# Shaping a nanobody against an Fe2OG dioxygenase domain-containing protein

This site on an Fe2OG dioxygenase domain-containing protein asks a binder to satisfy different kinds of chemistry at once. Its strands offer hydrophobic side chains alongside backbone groups that need hydrogen-bond partners, while a neighbouring helical stretch mixes aromatic, polar and charged residues. The starting nanobody meets this surface with its third binding loop, CDR3, and part of its framework.

Target sequence: MMNKLHSGITSYIEHFNFPWFSQWSGYTNIRFNRYSKGQEMGAHCDHIHSMFDGERKGIPILSLLGALNDDYEGGEFIMFDDYEVKLNTGDLILWPSNFLYRHEVKPVTKGERYTYVSWVW

Starting nanobody: QVQLQESGGGSVQAGGSLRLSCVASGSIFGRLNFDWYRQAPGKQRELVAGIRSDGGTTYGDFVKGRFTISRDNAKNTVYLQMDSLKPEDTAVYYCAAILLLPRGIRVMYWGHGTQVTVSS

Predicted starting complex, target first:
């Protein structure tokens, strides 16, 4: 889990090849999410003004979501109101943490949806 | 959706060679970048080699010319040729595929891993 996160961040940075990306400070502690039948996450973006880990402050630059299972129905991950990103167990999605990246989770209709999330800052 | 299956792992004496394969399912193979990672017990997963959809390659510093990544688009397969193997190369080797979606979105897919054991 943590190893997949670090590898994903490194791959993302290398693809852009921008010198200023080399100043990322780390990623947040992993948060686990569970969605039961009928639960959803309404459309939003991950625009957070700052994070503080007790010593440093930062602004998140990347959002990360990993799928922990795929044996549920519903719970679709939708970007930009109409673009579904299908995730099977173990898949990881990364996107910029700003107001341009609306996303949502549709209601779970059967089973339970388990994911983990983190932010690069 | 992309599903990855690694093969070709096993046990070999130091100085020997192995060829790992990663077969990717799905019609989008030509759009994917691929990485090989490895992880030894108690260590972080580390990049071994990467190959882009255009054929460009990268290698981890520890490789020092011993490994070669390649791809065969007709067979939807990525290879890692490992030569001059050392006991330090003992690890589980993972194939990863990276789908680059518009606007900077990335999806990573992972294989289950294949064990490589190099005896002294």

All structures are computed, and so is every verdict on whether binding rises, falls or holds; nothing is measured. Each step makes one substitution in the incumbent, the best design so far. Numbering runs sequentially along each chain and follows no antibody scheme.

## 1. Arginine 103 to phenylalanine

In CDR3, Arg103 lies against the target's Phe80 and Tyr101 and hydrogen-bonds to the backbone of target Leu100. With phenylalanine, predicted binding is about the same, and the incumbent stays. The ring keeps both aromatic contacts and a backbone hydrogen bond to Tyr101 but loses the bond to Leu100, which suggests that this bond is dispensable when the packing is supplied.

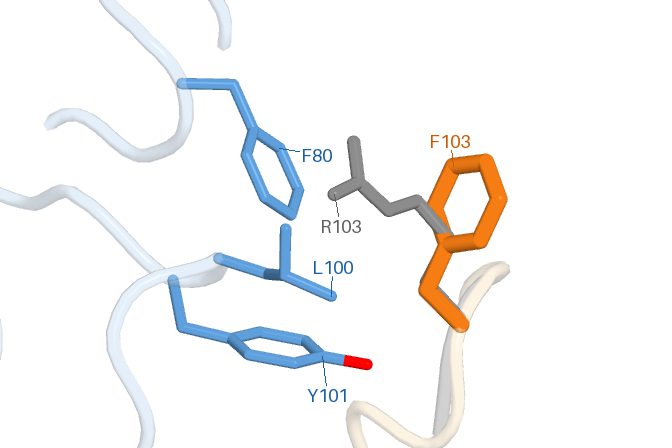
Arginine 103 (gray) to phenylalanine (orange), with target Phe80, Leu100 and Tyr101 in blue. In every panel, a dashed line is a polar contact in that particular model; the text follows the consensus of the predictions, so the two can differ.

## 2. Threonine 58 to isoleucine

Thr58, in CDR2, has no steady contact with the target. Isoleucine is expected to leave affinity essentially unchanged and is not adopted. It reaches target Glu14, and binder Asp35 gains a hydrogen bond to target His15, but these additions bring no evident benefit.

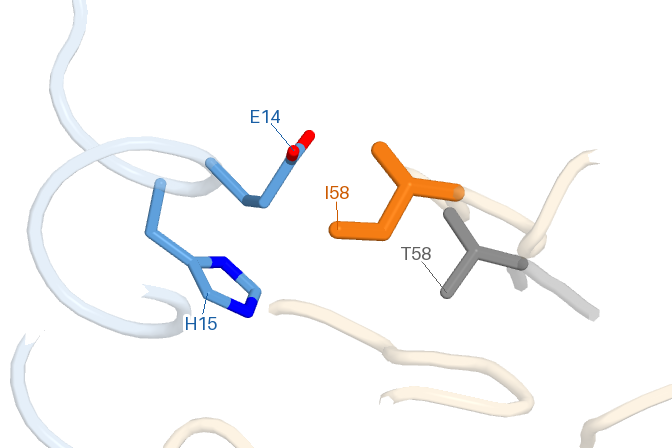
Threonine 58 to isoleucine, with target Glu14 and His15.

## 3. Valine 107 to phenylalanine

Val107 rests on target Ile93, between CDR3 residues whose backbones pair with a target strand. The phenylalanine variant is predicted to bind far worse and is dropped. It cannot be placed reliably on the target. Plausibly, the ring is too large to fit while the neighbouring backbone stays paired.

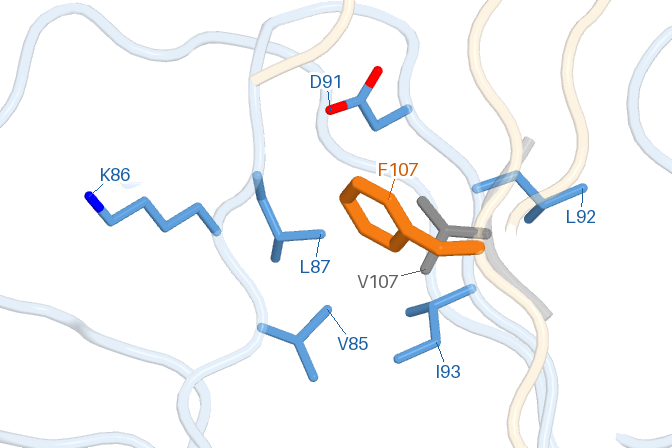
Valine 107 to phenylalanine, with target residues including Val85, Leu92 and Ile93.

## 4. Leucine 100 to aspartate

The binder's Leu100, in CDR3, touches His15 on the target helix. Aspartate makes a comparable predicted binder, so leucine remains. The carboxylate stays against His15 and adds a hydrogen bond to it, a gain that may only repay the cost of drawing a charge out of water.

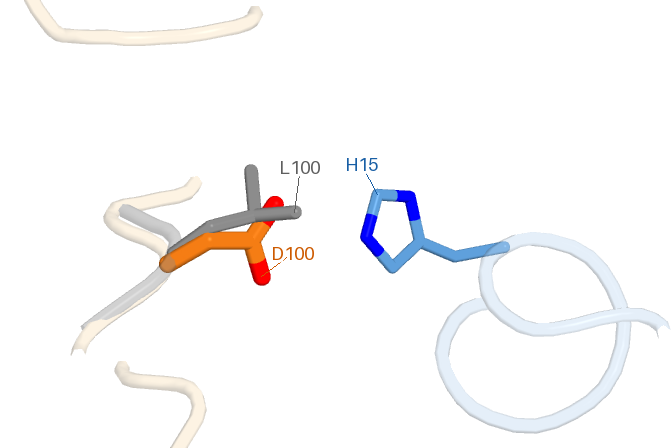
Leucine 100 to aspartate, beside target His15.

## 5. Isoleucine 105 to leucine

Ile105 of CDR3 sits in a hydrophobic cluster formed by target Met79, Phe80, Ile93 and Tyr101. Leucine is expected to reduce affinity and is set aside. No dependable bound arrangement emerges. Since the two side chains are isomers, the cluster probably selects for shape as well as hydrophobicity.

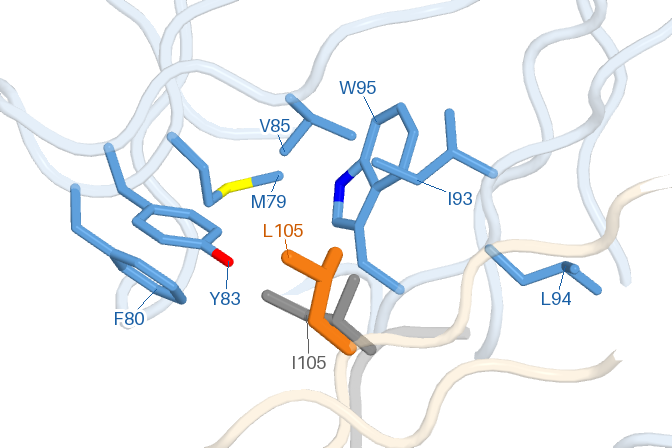
Isoleucine 105 to leucine, with target residues including Met79, Phe80 and Ile93.

## 6. Valine 107 to alanine

This substitution trims the CDR3 side chain that meets target Ile93 to a methyl group. The result is a far poorer predicted binder, and valine stays. The variant's placement is uncertain, but alanine likely leaves a gap. Taken with phenylalanine, it suggests a narrow size window here.

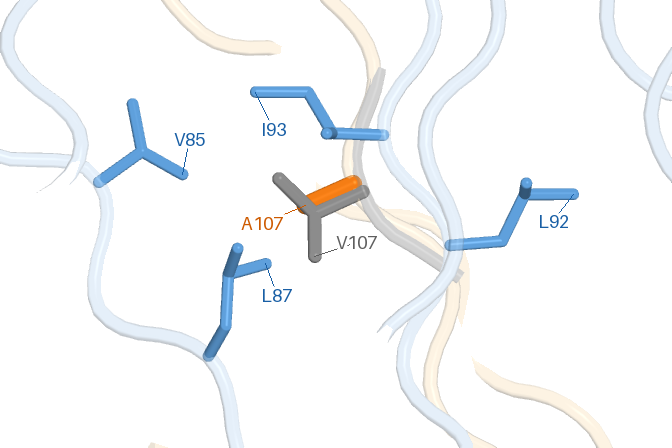
Valine 107 to alanine, with target Val85, Leu87, Leu92 and Ile93.

## 7. Glycine 104 to proline

Gly104, in CDR3, hydrogen-bonds through its backbone to target Tyr12. With proline the nanobody is predicted to bind far worse, so glycine is kept. There is no trustworthy complex to inspect. Proline removes the amide hydrogen and restricts backbone angles, and either effect could upset this part of the loop.

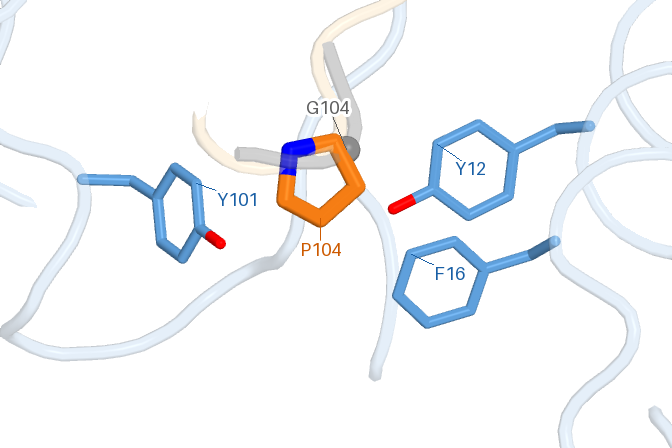
Glycine 104 to proline, with target Tyr12, Phe16 and Tyr101.

## 8. Leucine 100 to lysine

Lysine puts a flexible, positive side chain where binder Leu100 meets target His15. Predicted binding holds about level, and the incumbent stands. Lysine finds no lasting partner on the target, so leucine's contact appears to contribute little in this design.

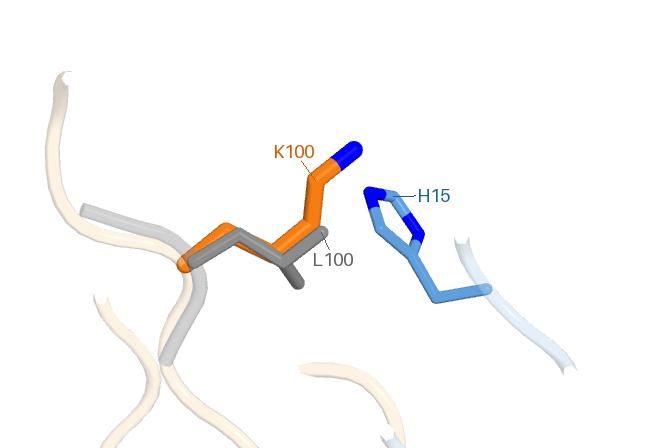
Leucine 100 to lysine, with target His15.

## 9. Glycine 104 to valine

Valine adds a branched side chain at Gly104, whose only link to the target is the backbone bond to Tyr12. This variant is a poorer predicted binder and is not kept. The bond survives and valine touches target Tyr12 and Phe16, while framework Arg45 loses its backbone bond to target Asn3. Branching next to the backbone may strain the loop by more than the new packing repays.

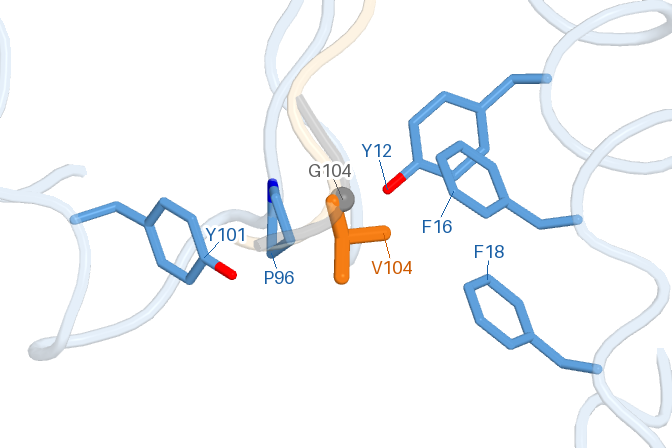
Glycine 104 to valine, with target residues including Tyr12, Phe16 and Phe18.

## 10. Isoleucine 105 to threonine

Threonine preserves the branching of Ile105 but offers a smaller, polar group to target Met79, Phe80, Ile93 and Tyr101. It is expected to reduce affinity sharply and is rejected. The binding geometry is unresolved. A likely cause is lost hydrophobic bulk, compounded by a hydroxyl in largely nonpolar surroundings.

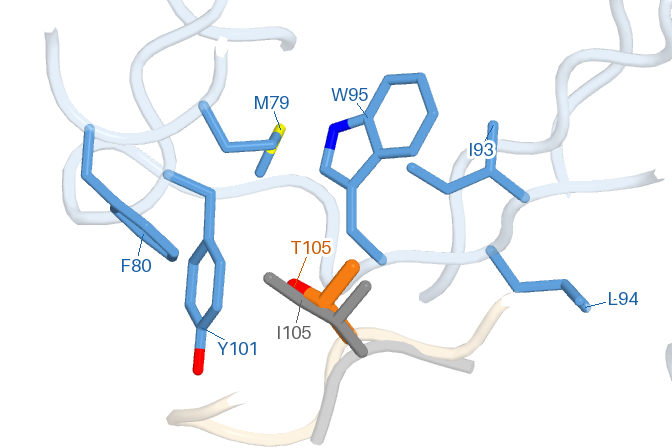
Isoleucine 105 to threonine, with target residues including Met79, Phe80, Ile93 and Tyr101.

## 11. Arginine 103 to threonine

Binder Arg103 stretches along target Phe80 and Tyr101 and bonds to the backbone of target Leu100. Threonine makes a far poorer predicted binder, and arginine remains. No convincing complex is obtained. Because phenylalanine is tolerated, the missing feature is probably the size to cover the aromatic surface, more than the charge.

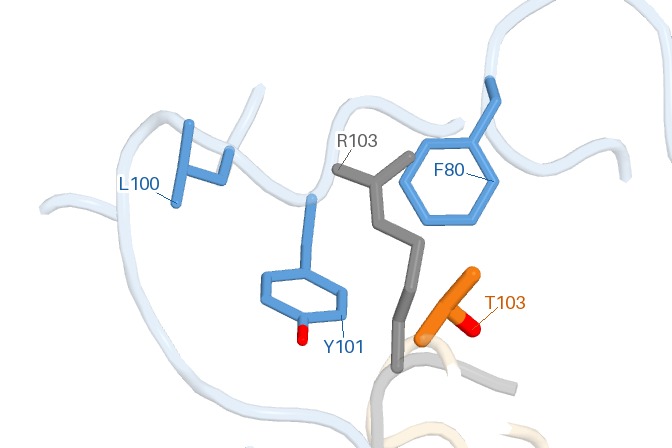
Arginine 103 to threonine, with target Phe80, Leu100 and Tyr101.

## 12. Tyrosine 109 to asparagine

Tyr109, at the end of CDR3, leans on target Asp91. The asparagine variant is predicted to bind better and becomes the incumbent.

Asn109 only grazes target Gly90 and Asp91, but the loop around it shifts. Binder Pro102 replaces Leu101 against target Tyr83, Val107 reaches target Asp91, and Met108 reaches target Leu94. Framework Arg45 loses its backbone bond to target Asn3. Removing the bulky ring may let CDR3 settle more comfortably along the strand.

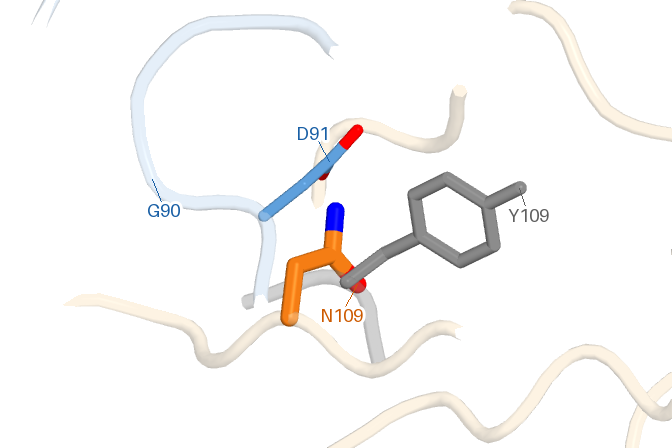
Tyrosine 109 to asparagine, with target Gly90 and Asp91.

## 13. Arginine 106 to leucine

In the new incumbent, Arg106 of CDR3 contacts target Tyr12 and pairs backbone to backbone with target Leu94. Leucine is expected to enhance affinity and is carried forward alongside Asn109.

It retains both interactions and adds target Phe16. Binder Asn33 now hydrogen-bonds to target His15, Asp35 presses against that histidine, and Tyr37 bonds to target Ser11. Meanwhile binder Leu101, Pro102 and Val107 release target Val85, Tyr83 and Asp91, respectively. A compact, uncharged side chain probably suits the aromatic patch and lets the nanobody draw closer to the helix.

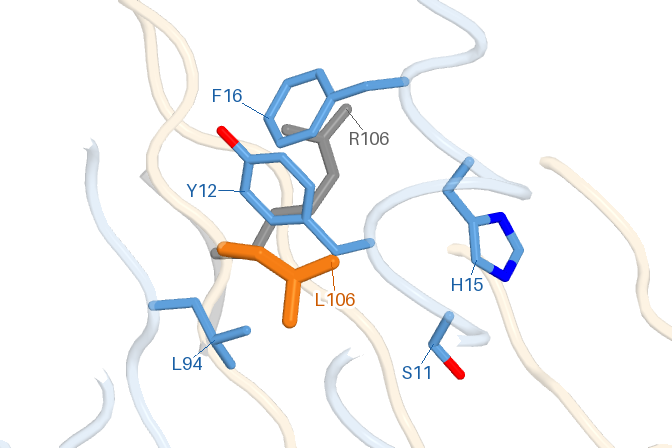
Arginine 106 to leucine, with target Ser11, Tyr12, His15, Phe16 and Leu94.

## 14. Leucine 100 to tryptophan

Binder Leu100 now touches both His15 and Phe16 of the target. With tryptophan the design is predicted to bind worse, so leucine stays. The indole keeps those contacts, reaches target Tyr12 and hydrogen-bonds to His15. In CDR1, however, Asn33 loses its hold on His15 and Asp35 its bond to target Ser11. The large ring seems to gain its contacts at the expense of these polar neighbours.

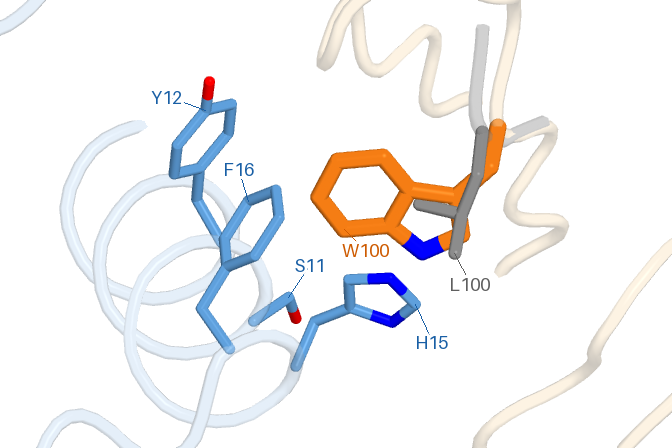
Leucine 100 to tryptophan, with target Ser11, Tyr12, His15 and Phe16.

## 15. Isoleucine 98 to arginine

Ile98, near the start of CDR3, also lies against target His15. Arginine yields a poorer predicted binder and is discarded. It merely brushes target Ser11 and His15, and binder Asn33 again parts from His15. Contacts appear elsewhere, but a long, charged side chain apparently cannot replace compact packing beside the histidine.

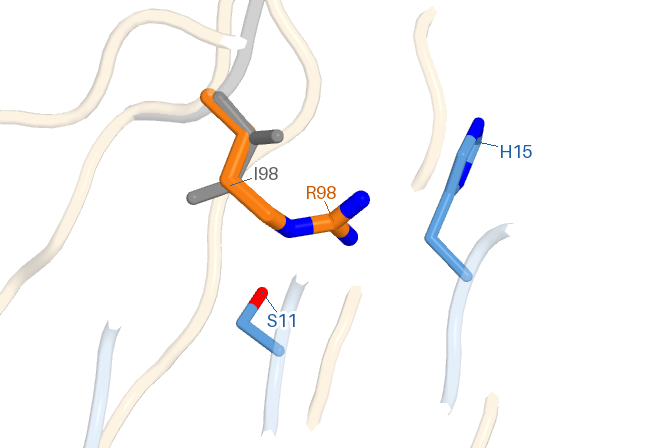
Isoleucine 98 to arginine, with target Ser11 and His15.

## 16. Glycine 104 to glutamate

Gly104 still engages target Tyr12 through its backbone alone. Glutamate leaves expected affinity about where it was, and the incumbent is unchanged. The bond persists, and the side chain lies against target Phe16 and Phe18. Unlike proline and valine, glutamate has no ring or branch next to the backbone, which may explain the tolerance, although the surrounding design also differs.

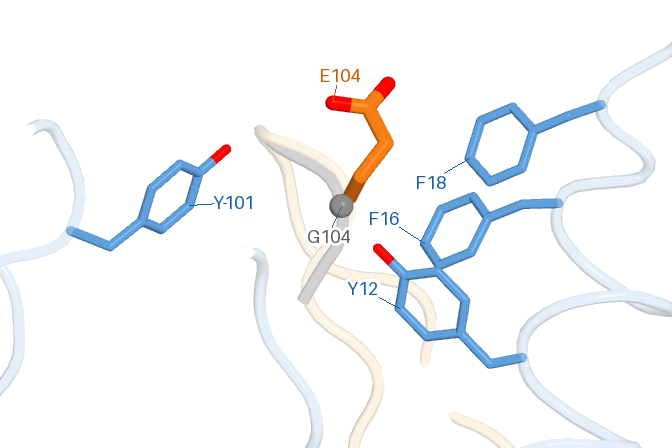
Glycine 104 to glutamate, with target Tyr12, Phe16, Phe18 and Tyr101.

## 17. Leucine 100 to phenylalanine

Phenylalanine brings a nonpolar ring to the spot where binder Leu100 meets target His15 and Phe16. It is predicted to bind far worse and is not retained. Both contacts remain, but the same CDR1 interactions disappear as with tryptophan, and binder Arg45 comes near the similarly charged target Lys4. Rigid rings here probably disturb the fit along the helix, and the repulsion may add to the penalty.

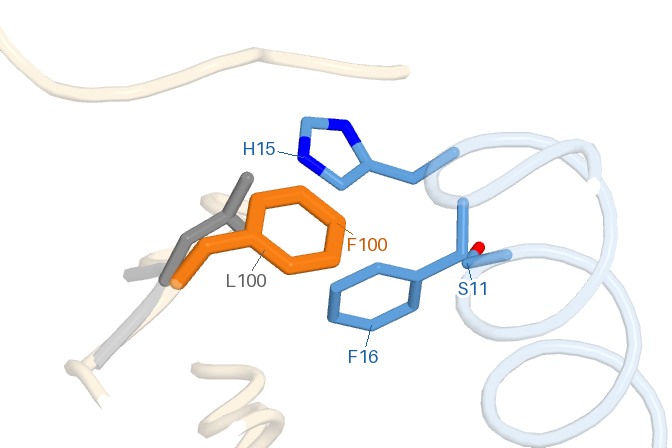
Leucine 100 to phenylalanine, with target Ser11, His15 and Phe16.

## 18. Threonine 58 to isoleucine

In this incumbent, Thr58 of CDR2 already touches target Glu14. Isoleucine again gives an equivalent predicted binder, and threonine stays. The Glu14 contact is preserved and binder Met108 picks up target Ser7, suggesting little preference between these polar and nonpolar side chains.

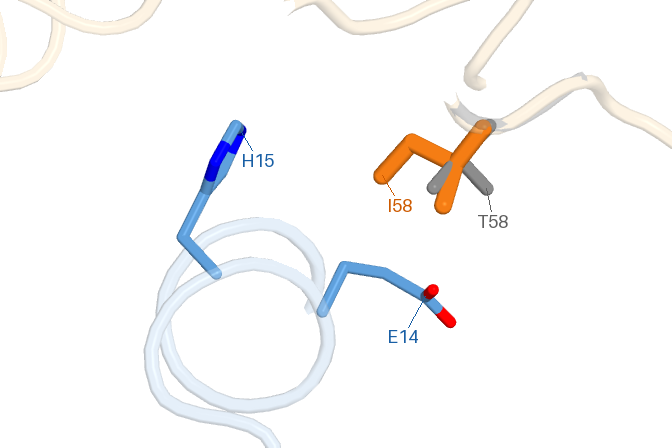
Threonine 58 to isoleucine, with target Glu14 and His15.

## The resulting design and what the target favors

The best design overall is the incumbent from step 13, which carries tyrosine 109 to asparagine and arginine 106 to leucine. It is predicted to bind far better than the starting nanobody, though confidence in its modelled interface is only moderate.

Final nanobody: QVQLQESGGGSVQAGGSLRLSCVASGSIFGRLNFDWYRQAPGKQRELVAGIRSDGGTTYGDFVKGRFTISRDNAKNTVYLQMDSLKPEDTAVYYCAAILLLPRGILVMNWGHGTQVTVSS

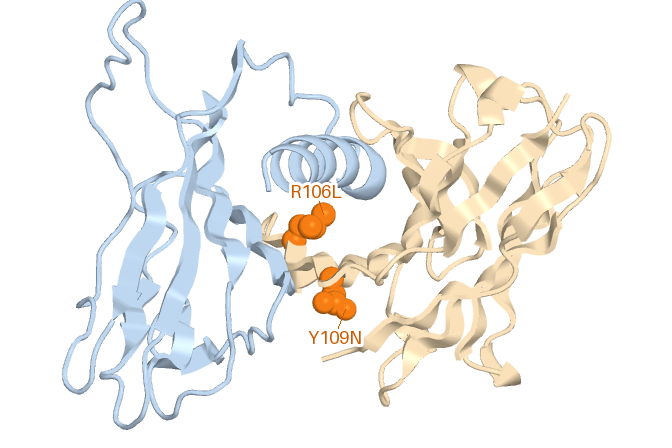
The final complex, with the target in pale blue, the binder in pale orange and the substituted Leu106 and Asn109 side chains as orange spheres.

The predictions favor a CDR3 that pairs its backbone at positions 106 and 108 with target Leu94 and Leu92, supported by closely fitting side chains. Isoleucine is preferred at 105 for the hydrophobic cluster, valine at 107 over target Ile93, and leucine at 106 against target Tyr12 and Phe16. Position 103 appears to need a large side chain, arginine or phenylalanine, across target Phe80 and Tyr101. Position 104 accepts glycine or glutamate, and asparagine suits 109 better than tyrosine.

Along the helix, they favor aliphatic residues at binder positions 98 and 100 that leave Asn33, Asp35 and Tyr37 free to hydrogen-bond around target Ser11 and His15. Charged residues at 100 are tolerated in the starting design but untested in the final one.

The substitutions to avoid are aromatic rings at 100, arginine at 98, threonine at 103, proline or valine at 104, leucine or threonine at 105, and a much larger or smaller side chain at 107. Extra contacts alone are a poor guide to predicted affinity here, especially when they displace the polar interactions with the helix.